The target was an ABC transporter from Bacillaceae, or possibly one domain of it, with the sequence: MKPLHEVFHNWQEKLDQDEWYFGHFFEEITTSMTSEEAFQYIPVVIQELVKLRNGFLIGEMVDFLHAVYEVANTTEIHPVLIQEKENLEGIIRKFWDEYSQQAFSEFKKSLRWK

The starting design was a 92-residue minibinder: MRIRSLASYLGEGITEEIVDEWANEAATVTAWMPPEEAERFLRREAAVLRASPDPEVRALADILDEAMREVLAEAETRREGRRAAYEAIKHQ

A model of the two together, with the target as the first chain:
Amino acid sequence: MKPLHEVFHNWQEKLDQDEWYFGHFFEEITTSMTSEEAFQYIPVVIQELVKLRNGFLIGEMVDFLHAVYEVANTTEIHPVLIQEKENLEGIIRKFWDEYSQQAFSEFKKSLRWK
Amino acid sequence: MRIRSLASYLGEGITEEIVDEWANEAATVTAWMPPEEAERFLRREAAVLRASPDPEVRALADILDEAMREVLAEAETRREGRRAAYEAIKHQ
Repeated sequence: MKPLHEVFHNWQEKLDQDEWYFGHFFEEITTSMTSEEAFQYIPVVIQELVKLRNGFLIGEMVDFLHAVYEVANTTEIHPVLIQEKENLEGIIRKFWDEYSQQAFSEFKKSLRWK
Repeated sequence: MRIRSLASYLGEGITEEIVDEWANEAATVTAWMPPEEAERFLRREAAVLRASPDPEVRALADILDEAMREVLAEAETRREGRRAAYEAIKHQ
């Protein structure tokens, strides 16, 4: 399985050549995960998400976090997500983008998370 | 990107509420794939329900079929929003 941070290597060039680049990359990571493996992967996704500094990438990664949570098939809020909530809200507010705001709003709604 | 197949709900007592919630989540997932692939994916999931020996489960396939146009349209709206977000940062 590819390290998650590799998704960002030359990502603009890759995306310019293939509109579906992020979808393909993320599918390769999740396609063989069990629900337990997906739940344990949430910290890995959050670690990368909190490093991001543009609204587009933040939106893509929030949608990926959402997809990982769907594989985990639970509404349990992972402790690391609780721990990083203010940081995550801070980067989304600082790098404001309609796409990332919508993605985060929908993610919170899916978990009934305030 | 994927969501849990509707086949996996058959042993848990699938309901109209489950199908509606699933369809709502499907728009997000299918926005990351080409439109024709999204349509094939949704048709495969409806076929899973339609193949059931249980008439109540087969009726849920009709609910998904009726929702399918809206799911595909929402996926396209999401693709447009994502494209706009990418265009906005290309000049930074």

The site on the target was mostly helical. Aromatic residues, including W11, W20, F26, F56, F64 and Y99, lay among many acidic ones, including D16, E19, E60, D63, E70, D97, E98 and E106. The binder met this surface with its N-terminal loop, helix 2, the turn into helix 3, and helix 4. Every structure here was computed, and every verdict on binding is a prediction drawn from the modelled interface, with nothing measured. Each mutant was made from the running best, initially the starting design, and compared with it.

## Mutant 1: R82→L

With R82→L, in helix 4 of the binder, predicted binding was much weaker. The arginine had rested against target F56, E60 and Y99 and formed a salt bridge with E60. Leucine reached only Y99, and binder R2 also lost its hydrogen bond to the backbone of target M33. A short, nonpolar side chain probably could not serve a patch that combines aromatic rings with an acid.

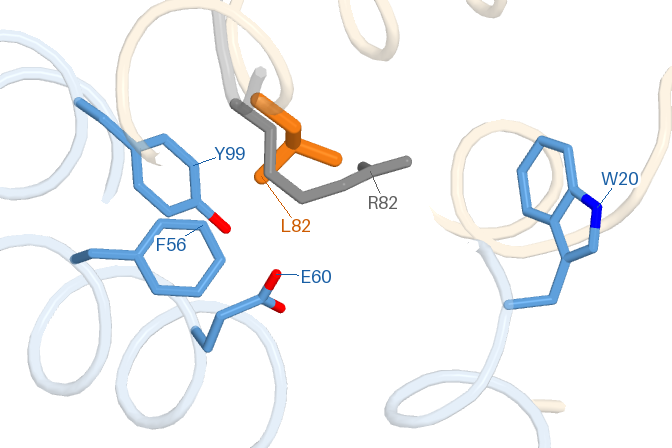
The binder's R82→L replacement, with the old side chain in gray, the new one in orange, and target W20, F56, E60 and Y99 in blue. Throughout, dashed lines are the polar contacts of just the one model drawn; the discussion ignores those that don't recur across predictions.

## Mutant 2: R79→M

The replacement R79→M, a turn earlier in helix 4, was expected to hurt binding. Both side chains lay against target W20, so the contacts did not explain the difference. Arginine's positive charge may have mattered beside an aromatic ring on an acidic surface.

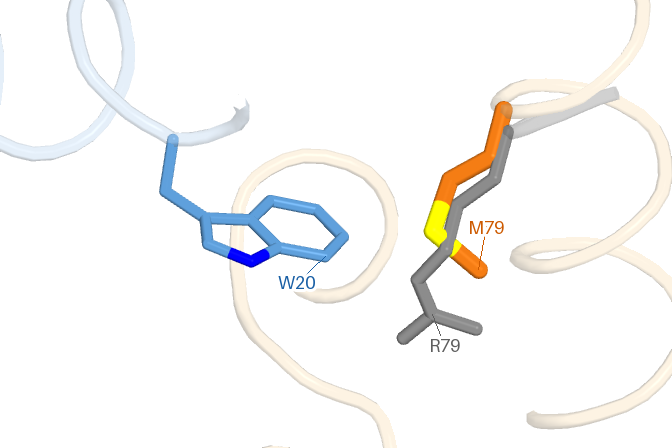
Binder R79→M beside target W20.

## Mutant 3: I89→V

Near the end of helix 4, I89→V left predicted binding about the same. Isoleucine had touched target W11 and F56, whereas the smaller valine touched N54 and F56. The exchange appeared to be an even one, and the starting design remained the running best.

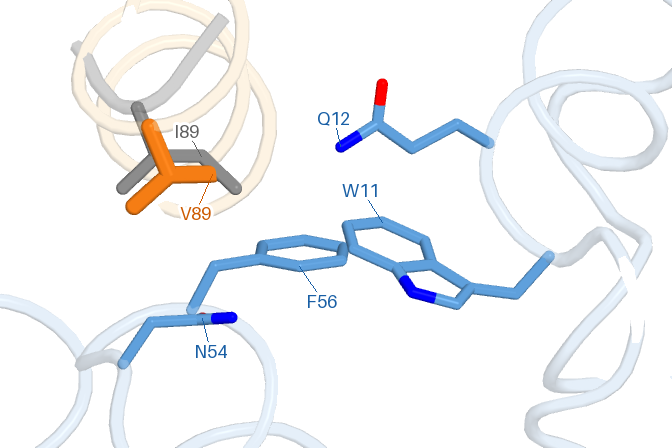
Binder I89→V with target W11, Q12, N54 and F56.

## Mutant 4: A88→R

The mutant carrying A88→R in helix 4 was predicted to bind better. Alanine had made no lasting contact, but arginine formed salt bridges with target D97 and E98 and lay along E98. Elsewhere, binder I89 gained contact with target N54, while binder R82 lost its salt bridge to target E60. The benefit probably came from extending a positive charge to acids that alanine could not reach. This mutant became the running best.

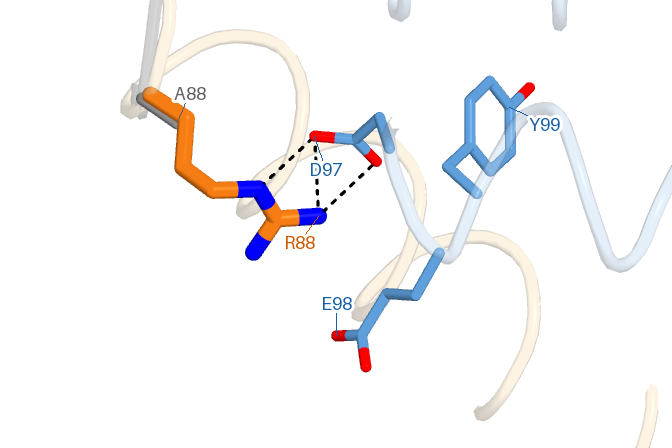
Binder A88→R with target D97, E98 and Y99.

## Mutant 5: E74→R

Reversing a charge in helix 4 with E74→R made no appreciable difference to predicted binding. The glutamate had sat near the like charge of target E106, and the arginine found no stable partner. Binder R78 and R82 gained salt bridges to target D63 and E60, respectively, and R82 hydrogen-bonded to target Y99. These changes looked favorable but brought no net advantage, and E74 was kept.

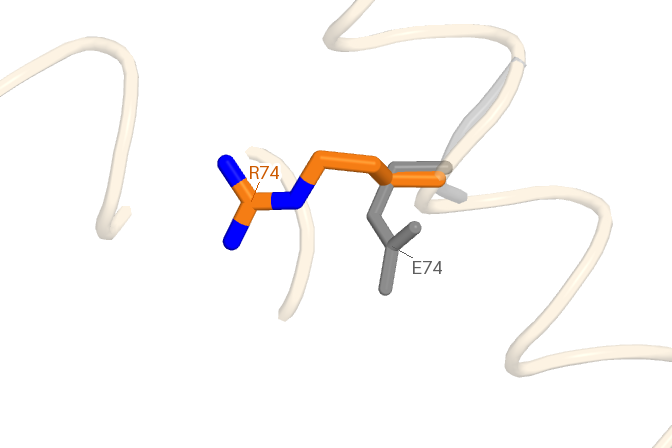
Binder E74→R, with no target residue close enough to be drawn.

## Mutant 6: I89→L

The binder with I89→L was, by the model, about as likely to bind as the running best. Leucine met target W11, N54 and F56 just as isoleucine had, although binder A85 lost touch with F56. Taken with the valine mutant, this suggested that the position accepted aliphatic side chains of several shapes. Isoleucine stayed.

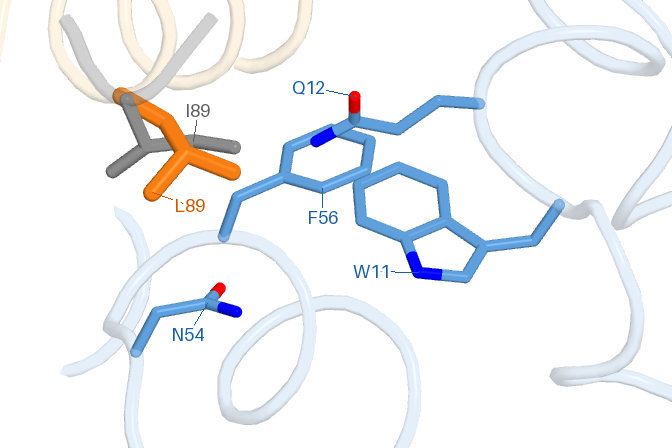
Binder I89→L with target W11, Q12, N54 and F56.

## Mutant 7: R82→Y

Placing a ring in helix 4 with R82→Y was predicted to diminish binding. Tyrosine preserved the contacts with target F56 and Y99 but not the one with E60. Arginine had no salt bridge to E60 in the running best, so its advantage may have lain in its reach and its general attraction to the acidic surface.

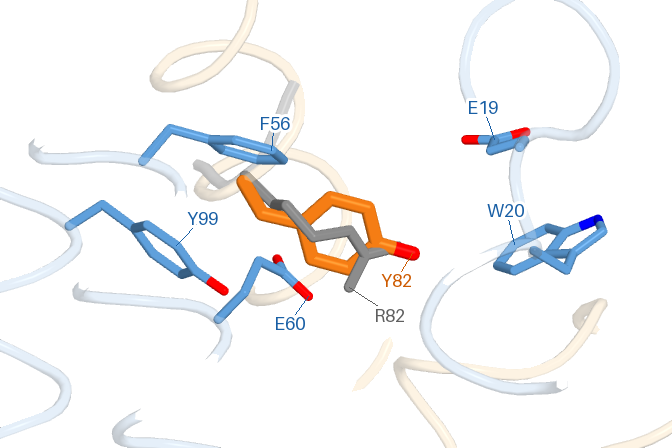
Binder R82→Y among target E19, W20, F56, E60 and Y99.

## Mutant 8: R82→E

At the same position, R82→E gave weaker predicted binding. Glutamate still touched target F56, E60 and Y99, but it brought a negative charge close to E60. Keeping the same neighbors was apparently not enough. Leucine, tyrosine and glutamate all fell short of arginine, which pointed to a preference for a long, positive side chain.

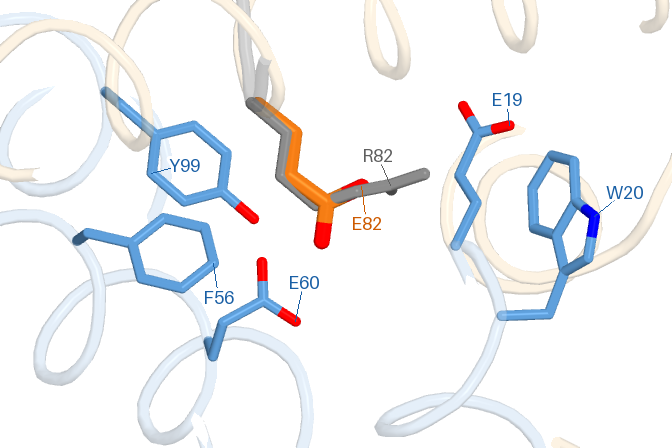
Binder R82→E among target E19, W20, F56, E60 and Y99.

## Mutant 9: R79→N

The R79→N mutant, altered in helix 4, was predicted to bind worse. Asparagine kept the contact with target W20, and binder R82 regained its salt bridge to target E60, so the contacts offered no clear cause. Like methionine, asparagine is neutral, which again suggested a role for the charge.

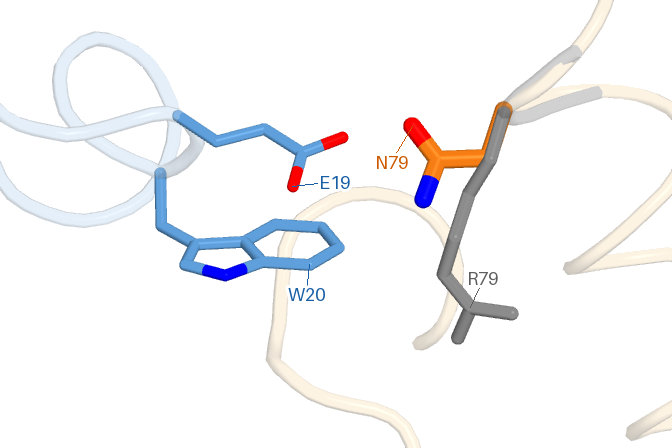
Binder R79→N with target E19 and W20.

## Mutant 10: R4→S

In the binder's N-terminal loop, R4→S was expected neither to help nor to hurt. Arginine's contact with target N73 gave way to a hydrogen bond from serine to target E70. Binder M1 gained contact with target E27 and binder E21 paired with target R112, while binder E25 lost its hydrogen bond to target H66. Gains and losses seemed to balance, and the replacement was not carried forward.

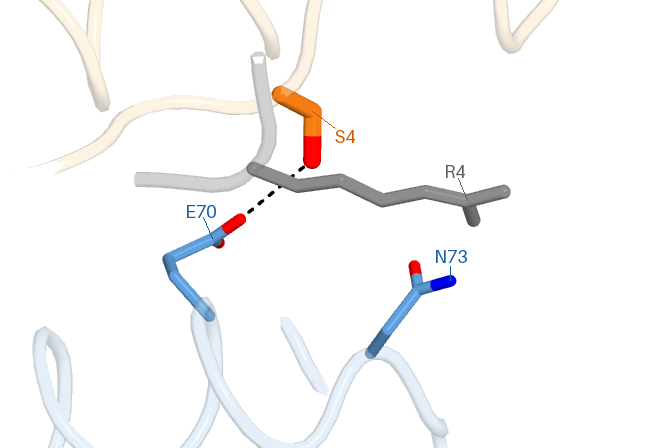
Binder R4→S near target E70 and N73, with the old binder laid onto the new pose.

## Mutant 11: W32→P

Predicted binding was essentially unchanged by W32→P, at the end of helix 2. Tryptophan had nestled against target G23, F26, E60, D63 and F64 and hydrogen-bonded to E60, whereas proline only grazed target W20 and G23. Binder R82 recovered its salt bridge to E60, but the contacts did not explain why so large a loss was tolerated. A residue with a broad footprint need not be indispensable. The running best kept W32.

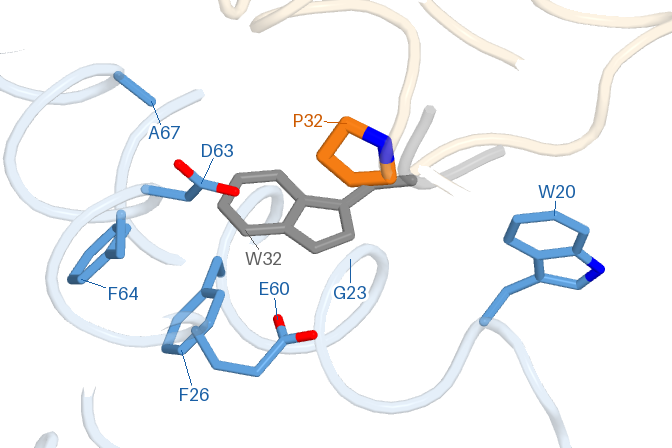
Binder W32→P with target W20, G23, F26, E60, D63, F64 and A67.

## Mutant 12: P34→F

The replacement P34→F, in the loop after helix 2, made the design less likely to bind, by the model. Either residue lay against target W20. Among other shifts, target E60 lost its hydrogen bond from binder W32 and gained a salt bridge with binder R82. Proline restricts the backbone and may have held this turn in a shape that phenylalanine could not maintain.

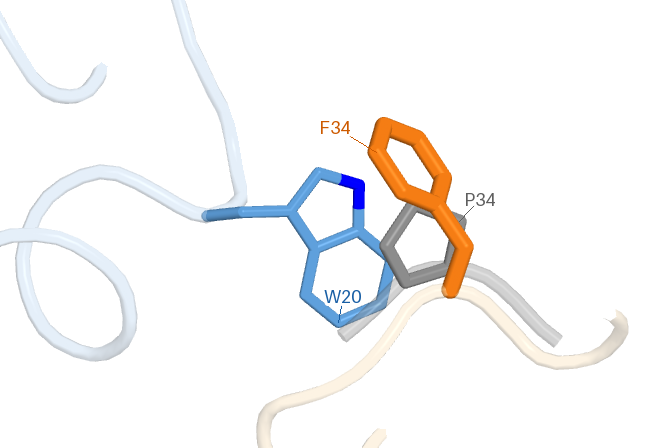
Binder P34→F beside target W20.

## Mutant 13: R2→L

With R2→L in the N-terminal loop, predicted binding held steady. Arginine had touched target T31 and hydrogen-bonded to its backbone, while leucine merely brushed target V71. The salt bridge from binder R82 to target E60 also returned. The contacts of R2 appeared dispensable, but leucine offered no advantage and was not retained.

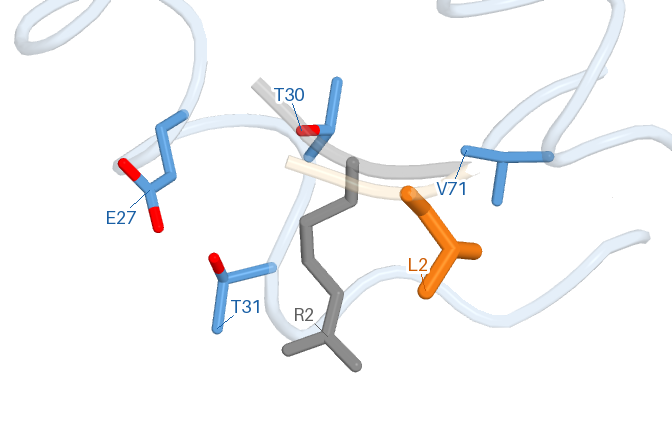
Binder R2→L with target E27, T30, T31 and V71.

## Mutant 14: A85→W

Enlarging a helix 4 side chain with A85→W was expected to hurt binding. Tryptophan kept alanine's contacts with target F56 and Y99 and added D97. However, binder R88 lost its salt bridges to target D97 and E98, and binder I89 lost contact with target N54. The bulky ring probably made its new contact at its neighbors' expense.

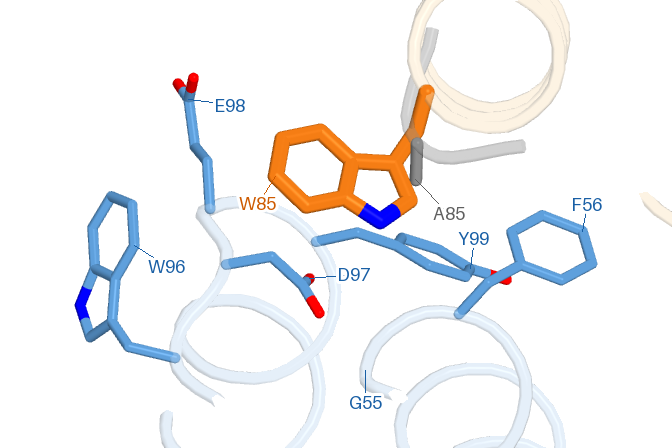
Binder A85→W with target F56, W96, D97, E98 and Y99.

## Mutant 15: R79→M

The replacement R79→M, now made in a binder carrying R88, was again predicted to diminish binding. Methionine touched target W20 as arginine had. Binder R82 gained salt bridges to target E60 and D63, while binder E37 came near the like charge of target E27. These mixed changes gave no clear explanation, but the preference for arginine held in both backgrounds.

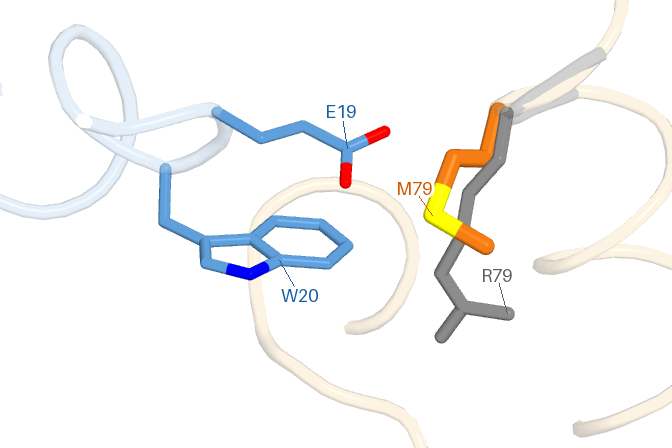
Binder R79→M with target E19 and W20.

## Mutant 16: E25→G

Removing a helix 2 side chain with E25→G was predicted to boost binding greatly. Glutamate had hydrogen-bonded to target H66 but had also pressed against target E70, another negative charge. Glycine only skimmed these residues. In the N-terminal loop, binder M1 and R4 gained backbone hydrogen bonds to target E27 and E70, respectively. Binder P35 lost contact with target W20, and binder R78 lost its salt bridge to target E106.

Relief of repulsion and crowding probably let the binder settle more favorably, outweighing both the lost contacts and glycine's usual cost to a helix. This mutant became the running best.

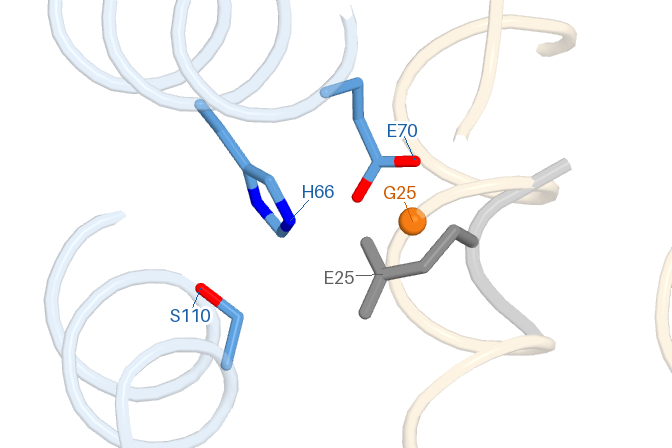
Binder E25→G with target H66, E70 and S110.

## Mutant 17: R4→I

The mutant with R4→I in the N-terminal loop was predicted to bind far worse. In the running best, R4 lay against target E70 and N73, with a backbone hydrogen bond to E70 and a further hydrogen bond to N73. Isoleucine touched target V71 and N73 but made neither bond. Binder M1 shifted its contacts, and binder E12 lost a salt bridge to target R112. Since serine had been tolerated, albeit in an earlier background, the position may have needed hydrogen bonding more than charge.

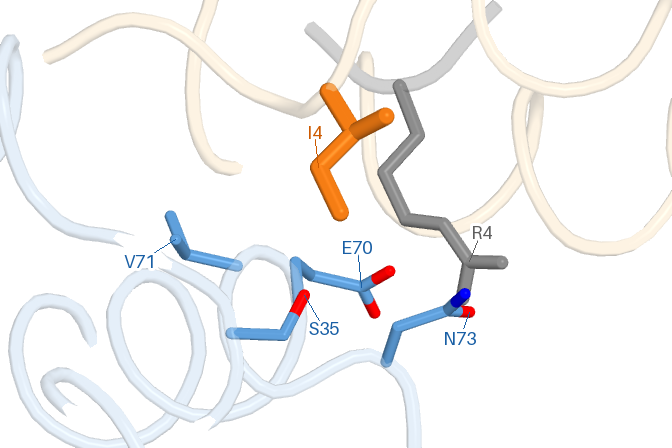
Binder R4→I near target S35, E70, V71 and N73, with the old binder laid onto the new pose.

## The resulting design

The best design overall was E25→G/A88→R, with far stronger predicted binding than the start and a confidently modelled interface.

Its sequence was: MRIRSLASYLGEGITEEIVDEWANGAATVTAWMPPEEAERFLRREAAVLRASPDPEVRALADILDEAMREVLAEAETRREGRRAAYERIKHQ

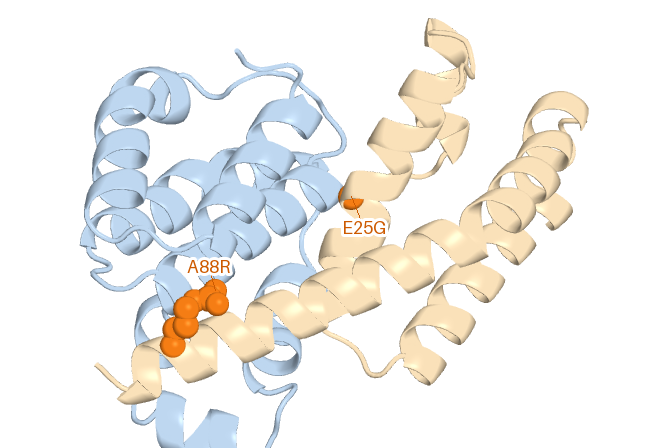
The whole final complex, with the target in pale blue, the binder in pale orange and the E25→G/A88→R positions as orange spheres.

The predictions favored a binder that met this acidic, aromatic site with arginines along helix 4: R79 against target W20, R82 across target F56, E60 and Y99, and R88 at target D97 and E98. Beside them, they favored a small residue at binder position 85 and accepted isoleucine, valine or leucine at 89. Binder R83 paired with target E19, and binder Y86 lay against target W11, L15, D16 and F56, though neither was varied.

Elsewhere in the binder, the predictions favored proline at 34, a residue able to hydrogen-bond at 4, and glycine over glutamate at 25. W32 covered much of the site, yet it could be replaced without predicted loss, as could R2. The features to avoid were an acid facing target E60 or E70, a neutral residue at binder position 79 or 82, a bulky ring at 34 or 85, and a nonpolar side chain such as isoleucine at 4.